Editing a nanobody against the proteinase inhibitor SMPI

Our target is proteinase inhibitor I36 SMPI, from Streptomycetaceae.

Target sequence: MRTTTPATMLTAATLAAATVLLPTAAPAAGAAAVPRGTCGPGELCLWGKPDYRGARQTHELFRVEIQNCVPLPPGTDAQSLVNRLGRPVTTYQSDECEETGEFETYPGDGTWIPQSPHRVRAFKVWER

Starting nanobody, numbered sequentially along the chain: DVQLVESGGGLVQPGGSLRLSCAASGRTISDFNMGWFRQAPGKEREFVVAIVPDGTIYDAVSLEGRFTISRDNAKNTVYLQINSLRPEDTAVYYCASIPATKPFTVKDPSYYEYWGQGTLVTVSS

A model of the two together, with the target as the first chain:
Amino acid sequence: MRTTTPATMLTAATLAAATVLLPTAAPAAGAAAVPRGTCGPGELCLWGKPDYRGARQTHELFRVEIQNCVPLPPGTDAQSLVNRLGRPVTTYQSDECEETGEFETYPGDGTWIPQSPHRVRAFKVWER
Amino acid sequence: DVQLVESGGGLVQPGGSLRLSCAASGRTISDFNMGWFRQAPGKEREFVVAIVPDGTIYDAVSLEGRFTISRDNAKNTVYLQINSLRPEDTAVYYCASIPATKPFTVKDPSYYEYWGQGTLVTVSS
């Protein structure tokens, strides 16, 4: 008669404890050119600094009125953007979408602009 | 400068699968937007799929999800998996890239700065 139970119990306990405490996938300090979690499908993403850096704001297609001027929050602007809306977007230096200032139109499906040619203060989303 | 070399093309039967490779040298692919384009005889070059540094993937809707891009940064290589091959997929397949620091429109080949020489895929009819 041999009771091998003690060794089985000790091995089970030690294995369980070791596996529970190892959530160790510490992210390396990334030097990625593009910030993590930047822009999802159906979004227009704008950043306050070039190269997708600084304060990020996102605008979802279903929350934006087509053809209407959408000013950025007062005191903010953007210098880089990603257009994933599926619609063309015009960005404006004017916070009233006036074409007397600088503006540019970007295609809707996958346009990446690391340095906007102007400080973006407003935008319009187009149907086509 | 980065150099791109495609491989893995060949003759395949309809319904088959094929994986193409794009080996990069000179610079690390993690700094680039990477895309696959194809050109069938007598047609213009068309967009297939692309991947940007953050892992975002773009594909051509008309290809019905049969084309999948992936990358292996350790091997400095981008892959194109082609499933459910059709005779219409017969083309020269090109790997292309542009630095992630430059503006581009993903589906527009005119933005891409570096191109491989291409690899021919022939699907028998």

Every structure and every effect on binding here comes from a computational prediction, and none has been measured.

We begin with A100L, in the binder's CDR3 loop, where Ala100 grazes the target's Pro114. The edit is predicted to be advantageous, and this design becomes our best so far, the incumbent. Leucine also only brushes Pro114, so that contact explains little. Elsewhere, binder Tyr58 gains a hydrogen bond to target Arg84, which may help, while binder Val106 stops packing against target Gly110.

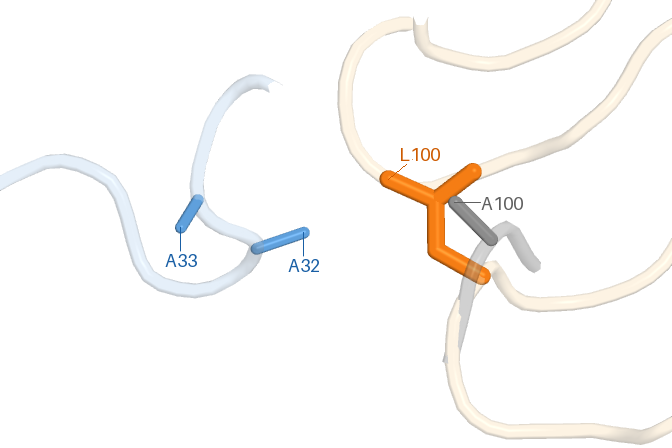
A100L is shown near target Ala32 and Ala33, with the old side chain gray, the new one orange and target residues blue. Here and below, any dashes link polar atoms that lie close in one sampled model; a bond that most other predictions lack is treated as absent in the text.

Next comes V52S+P103V+T105A. In CDR2, Val52 rests against target Trp112. In CDR3, Pro103 lies against target Ile113 and Pro114, and Thr105 hydrogen-bonds to target Thr111. This variant underperforms badly in silico. It cannot be placed reliably on the target, perhaps because nonpolar contact and a hydrogen bond go at once, but we cannot blame any single edit.

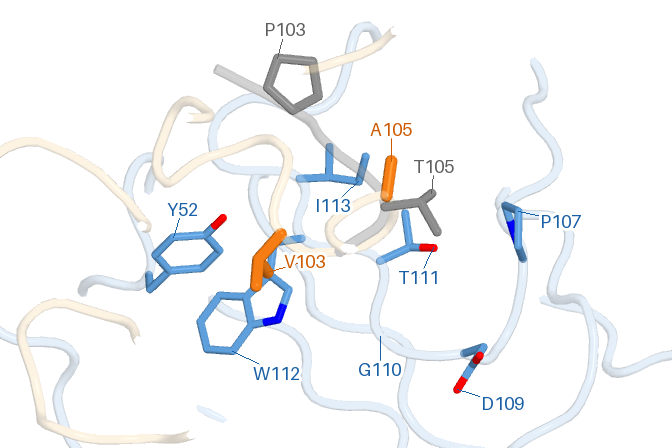
T105A and P103V are overlaid on the earlier pose, beside target Thr111, Trp112 and Ile113.

D54S shortens a CDR2 aspartate that sits against target Thr38. The result is far inferior by the score. Serine finds no lasting contact, the binder shifts, and its Tyr58 loses the bond to target Arg84. Aspartate may therefore help hold this loop in position.

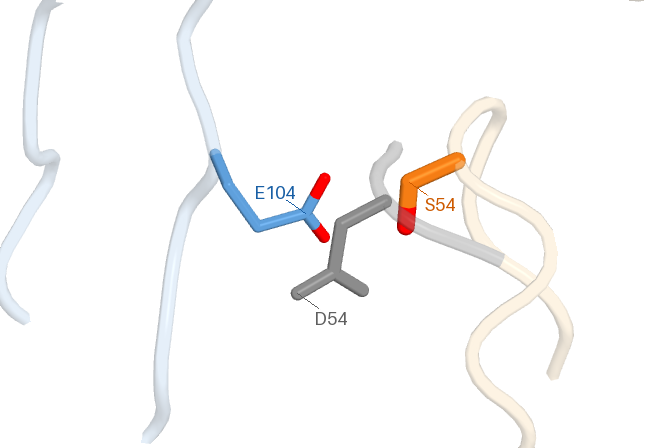
D54S appears near target Glu104, with the old binder superimposed on the new pose.

What about P103L alone, replacing the proline that meets target Ile113 and Pro114? It is predicted to be tolerated, with no real gain, so the incumbent stays. Leucine keeps Ile113 and trades Pro114 for target Tyr106, plausibly an even exchange of nonpolar contacts.

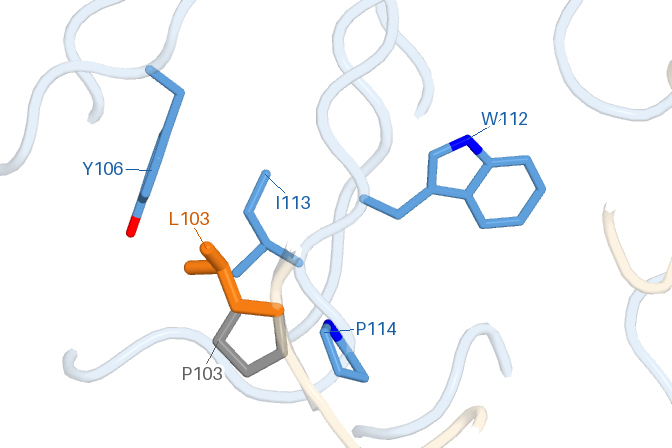
P103L is drawn with target Tyr106, Ile113 and Pro114.

With D54I, the aspartate beside target Thr38 becomes a branched hydrophobic residue. The design underperforms in silico. Isoleucine leans on target Arg36 instead, and binder Tyr58 again loses its bond to Arg84. Nonpolar contact seems a poor substitute for aspartate's polar fit.

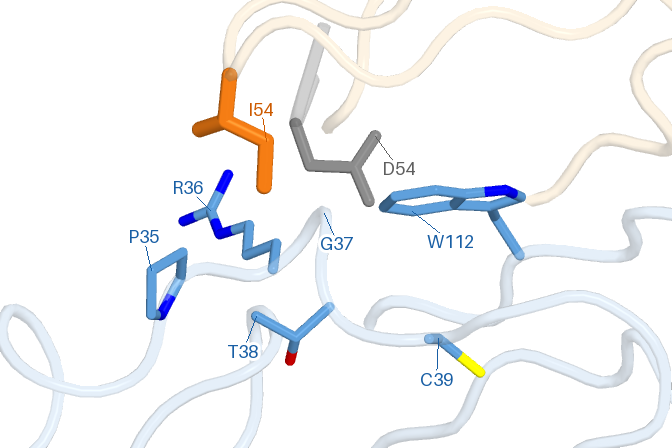
D54I is seen among target Arg36, Thr38 and Trp112.

Now consider V52Y+T56Y+T105Q. Binder Val52 touches target Trp112, Thr56 in CDR2 just reaches target Arg84, and Thr105 bonds to target Thr111. The combination is predicted to be severely damaging. Yet it makes new contacts. Binder Tyr52 hydrogen-bonds to the target's Arg36 backbone and lies against Gly37 and Trp112, while binder Tyr56 meets target Pro41 and bonds to Arg84. Binder Gln105 touches target Pro107 and Thr111 but lacks threonine's hydrogen bond, and Tyr58's bond to Arg84 goes too. Those losses may outweigh the gains, though we cannot separate the edits.

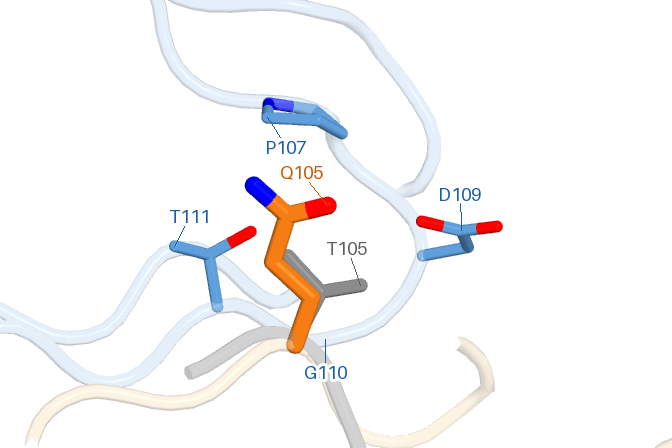
T105Q is shown with target Pro107 and Thr111.

D31F takes us to CDR1, where Asp31 has no persistent partner on the target. The score is essentially unchanged, and we keep the incumbent. Phenylalanine finds no partner either, which suggests this position lies outside the interface.

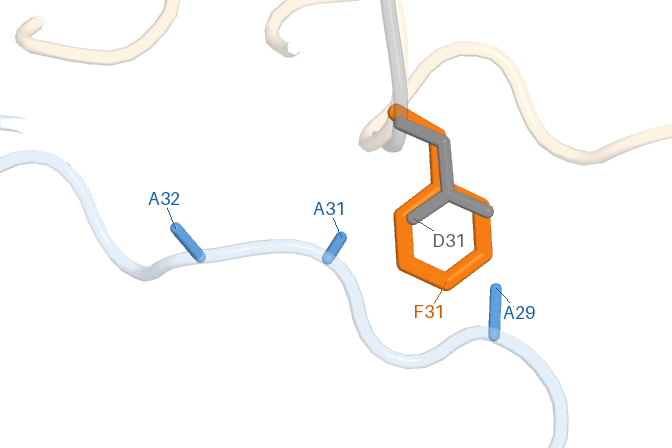
D31F appears with target Ala29, Ala31 and Ala32.

Back in CDR3, V106H changes a residue whose backbone hydrogen-bonds to that of target Gly110. It is far inferior by the score, and no dependable binding pose emerges. A backbone bond still needs a side chain that fits, and the larger, more polar histidine may not.

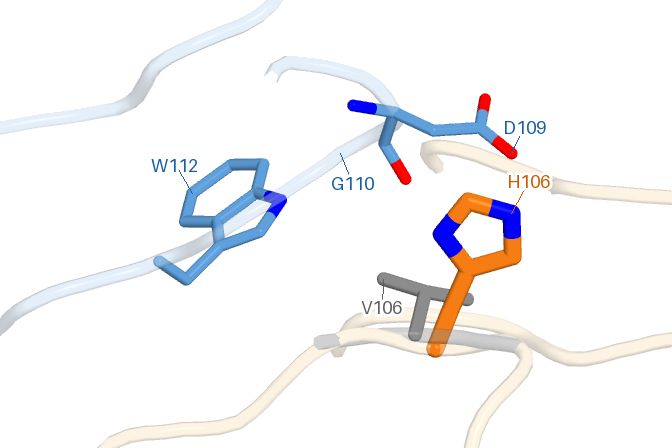
V106H is placed on the earlier pose, near target Asp109, Gly110 and Trp112.

T56F puts an aromatic ring where the binder's threonine skims target Arg84. This edit is predicted to be damaging. Phenylalanine settles against target Cys39, but this spot beside a charged arginine may prefer something small and polar.

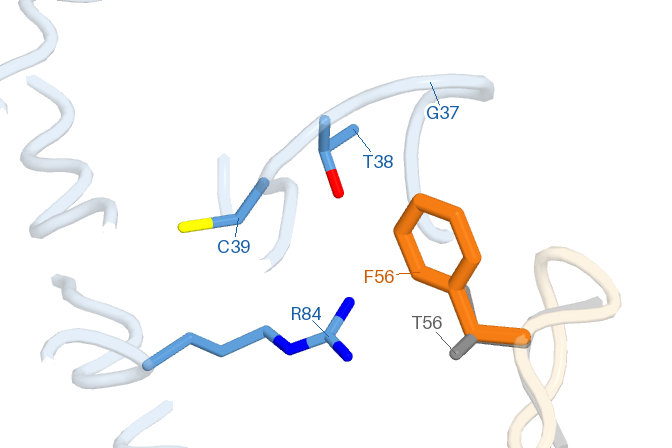
T56F is drawn beside target Cys39 and Arg84.

In D54M+L100I+F104D, we change Asp54, next to target Thr38, and Leu100, at the edge of target Pro114. We also change CDR3's Phe104, which both presses against target Trp112 and pairs with its backbone. The variant underperforms heavily in silico, with no trustworthy pose. Putting a charge against tryptophan is a plausible cause, although this trial does not isolate it.

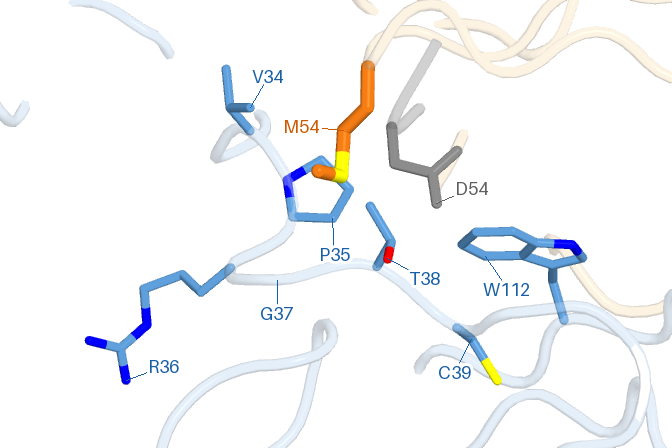
D54M is overlaid on the earlier pose, among target Arg36, Thr38 and Trp112.

P53L replaces a CDR2 proline that rests on target Trp112. It outperforms the incumbent in silico, and we carry it forward. Leucine retains Trp112 and also reaches the target's Arg36 and Tyr52. Its longer nonpolar side chain probably fills space that proline leaves open.

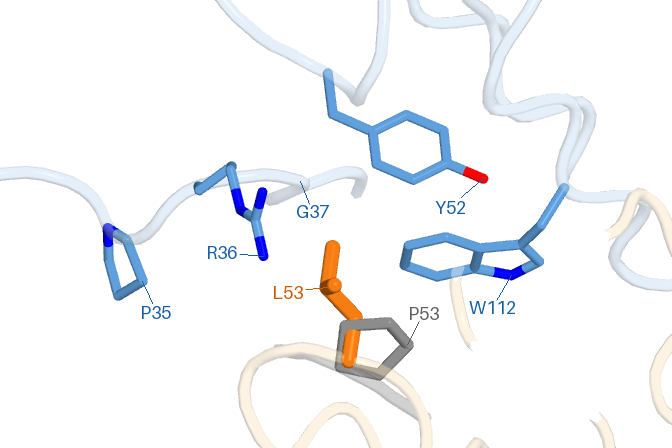
P53L is shown with target Arg36, Tyr52 and Trp112.

K107S removes a CDR3 lysine in glancing contact with target Asp109. The design is inferior by the score, even though serine hydrogen-bonds to Asp109 and binder Val106 regains its packing against target Gly110. A positive charge near that aspartate may be worth more than the new bond.

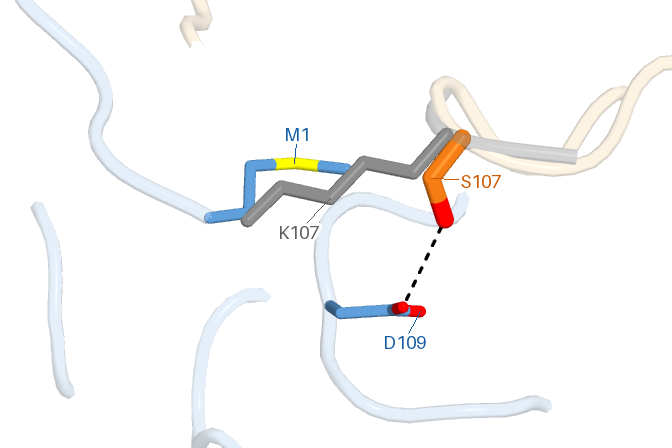
K107S appears with target Met1 and Asp109.

F104N changes only the binder phenylalanine that lies on target Trp112 and bonds to its backbone. The edit is predicted to be highly damaging. Asparagine preserves the backbone bond but loses the packing. Binder Leu53 also lets go of target Tyr52, and Pro103 of target Ile113, and a new salt bridge from Lys107 to target Asp109 does not compensate. The ring appears to help seat both loops.

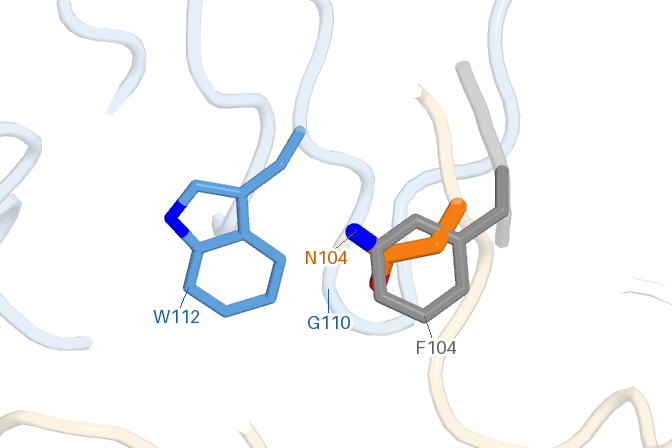
F104N is drawn beside target Gly110 and Trp112.

Now take G55E+Y58N+K107G. In CDR2, Gly55 has no stable contact, while Tyr58 hydrogen-bonds to target Arg84 and Trp112 and lies against both, as well as Gly110. Binder Lys107 grazes target Asp109. The variant is level by the score, so the incumbent stands. Glu55 only brushes target Thr38, Cys39 and Trp112, and neither Asn58 nor Gly107 holds a contact. Either tyrosine matters less than its contacts suggest, or the edits offset one another.

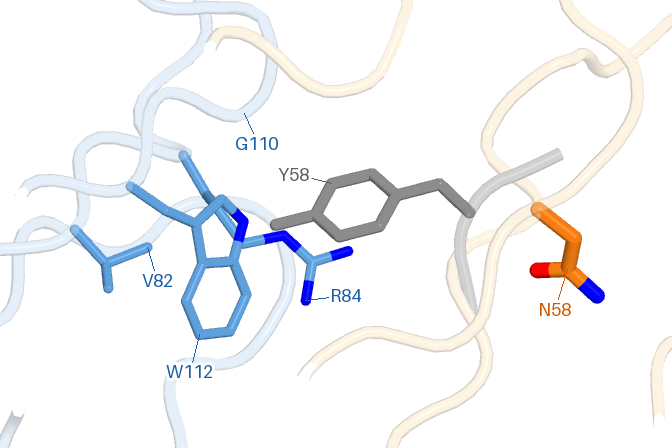
Y58N is shown with target Arg84, Gly110 and Trp112.

D54Y returns us to the binder aspartate, which in this incumbent hydrogen-bonds to target Thr38. The variant underperforms in silico. Tyrosine lies against target Gly37 and Trp112, and CDR3 picks up some packing, but the Thr38 bond is gone. Again, a compact acidic residue seems to suit this place better.

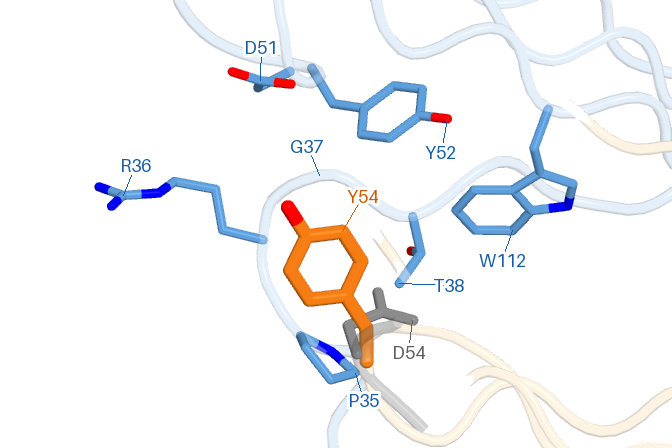
D54Y is seen among target Gly37, Thr38 and Trp112.

T28P+G55E+Y58N changes Thr28 in CDR1 and Gly55, neither with a regular target contact, along with Tyr58, the partner of target Arg84, Gly110 and Trp112. This design is superior by the score and becomes the incumbent. Glu55 now forms a salt bridge with Arg84, while Pro28 and Asn58 make no lasting contact. Binder Ile57 and Val106 close onto target Trp112 as Leu53 leaves it, and Val106 also packs against Gly110. The charge pairing and repacking plausibly explain the gain. Compared with the earlier G55E+Y58N+K107G, this variant both keeps Lys107 and adds Pro28, so no one edit earns the credit.

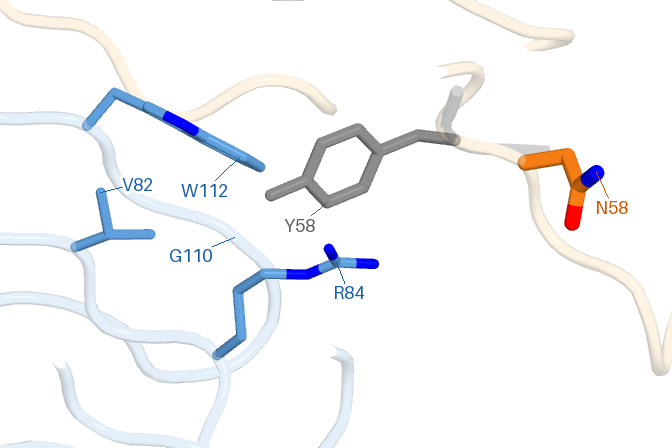
Y58N appears with target Val82, Arg84, Gly110 and Trp112.

F104H offers a different ring at the binder position that packs and pairs with target Trp112. It is predicted to be strongly damaging. Histidine keeps both interactions, and binder Val106 loses its packing against target Gly110, which hardly explains so large a drop. The site probably needs phenylalanine's hydrophobicity as well as a ring.

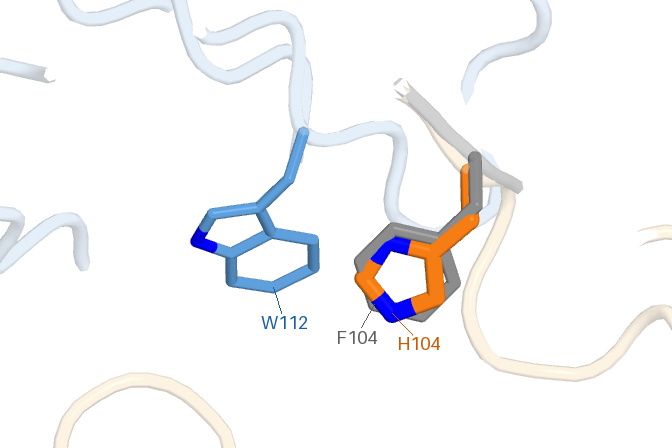
F104H is drawn with target Trp112.

The best design overall thus carries T28P+P53L+G55E+Y58N+A100L. It far outperforms the starting nanobody in silico, and its interface is predicted with confidence.

Final sequence: DVQLVESGGGLVQPGGSLRLSCAASGRPISDFNMGWFRQAPGKEREFVVAIVLDETINDAVSLEGRFTISRDNAKNTVYLQINSLRPEDTAVYYCASIPLTKPFTVKDPSYYEYWGQGTLVTVSS

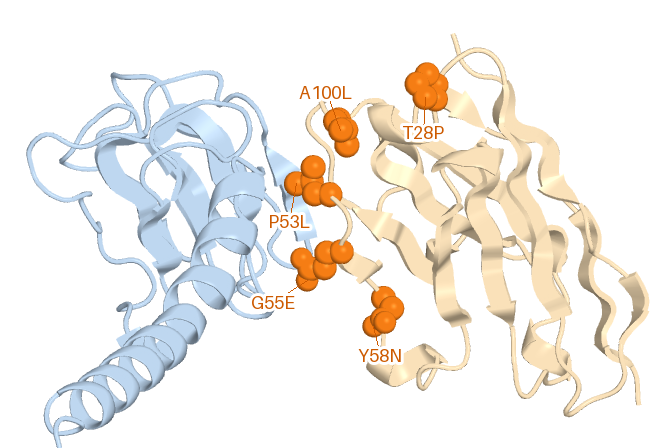
The whole final complex shows the target in pale blue and the binder in pale orange, with side chains that differ from the start as orange spheres.

So what does this target want? The predictions favor a hydrophobic surround for its Trp112, supplied by binder Val52, Ile57, Phe104 and Val106. They favor a CDR3 running along the target's strand, with backbone bonds from Phe104 to Trp112 and from Val106 to Gly110, a hydrogen bond from Thr105 to Thr111, and proline or leucine at binder position 103. In CDR2, they favor leucine at 53, reaching target Arg36 and Tyr52, and, as part of a combination, glutamate at 55 facing target Arg84.

They also favor keeping binder Asp54, Thr56 and Lys107, although none is a main contact in the final model. Avoid polar replacements for Phe104, histidine at 106 and aromatic bulk at 54 or 56, and be wary of judging an edit by added contacts alone, since several variants gain them and still fare worse in the predictions.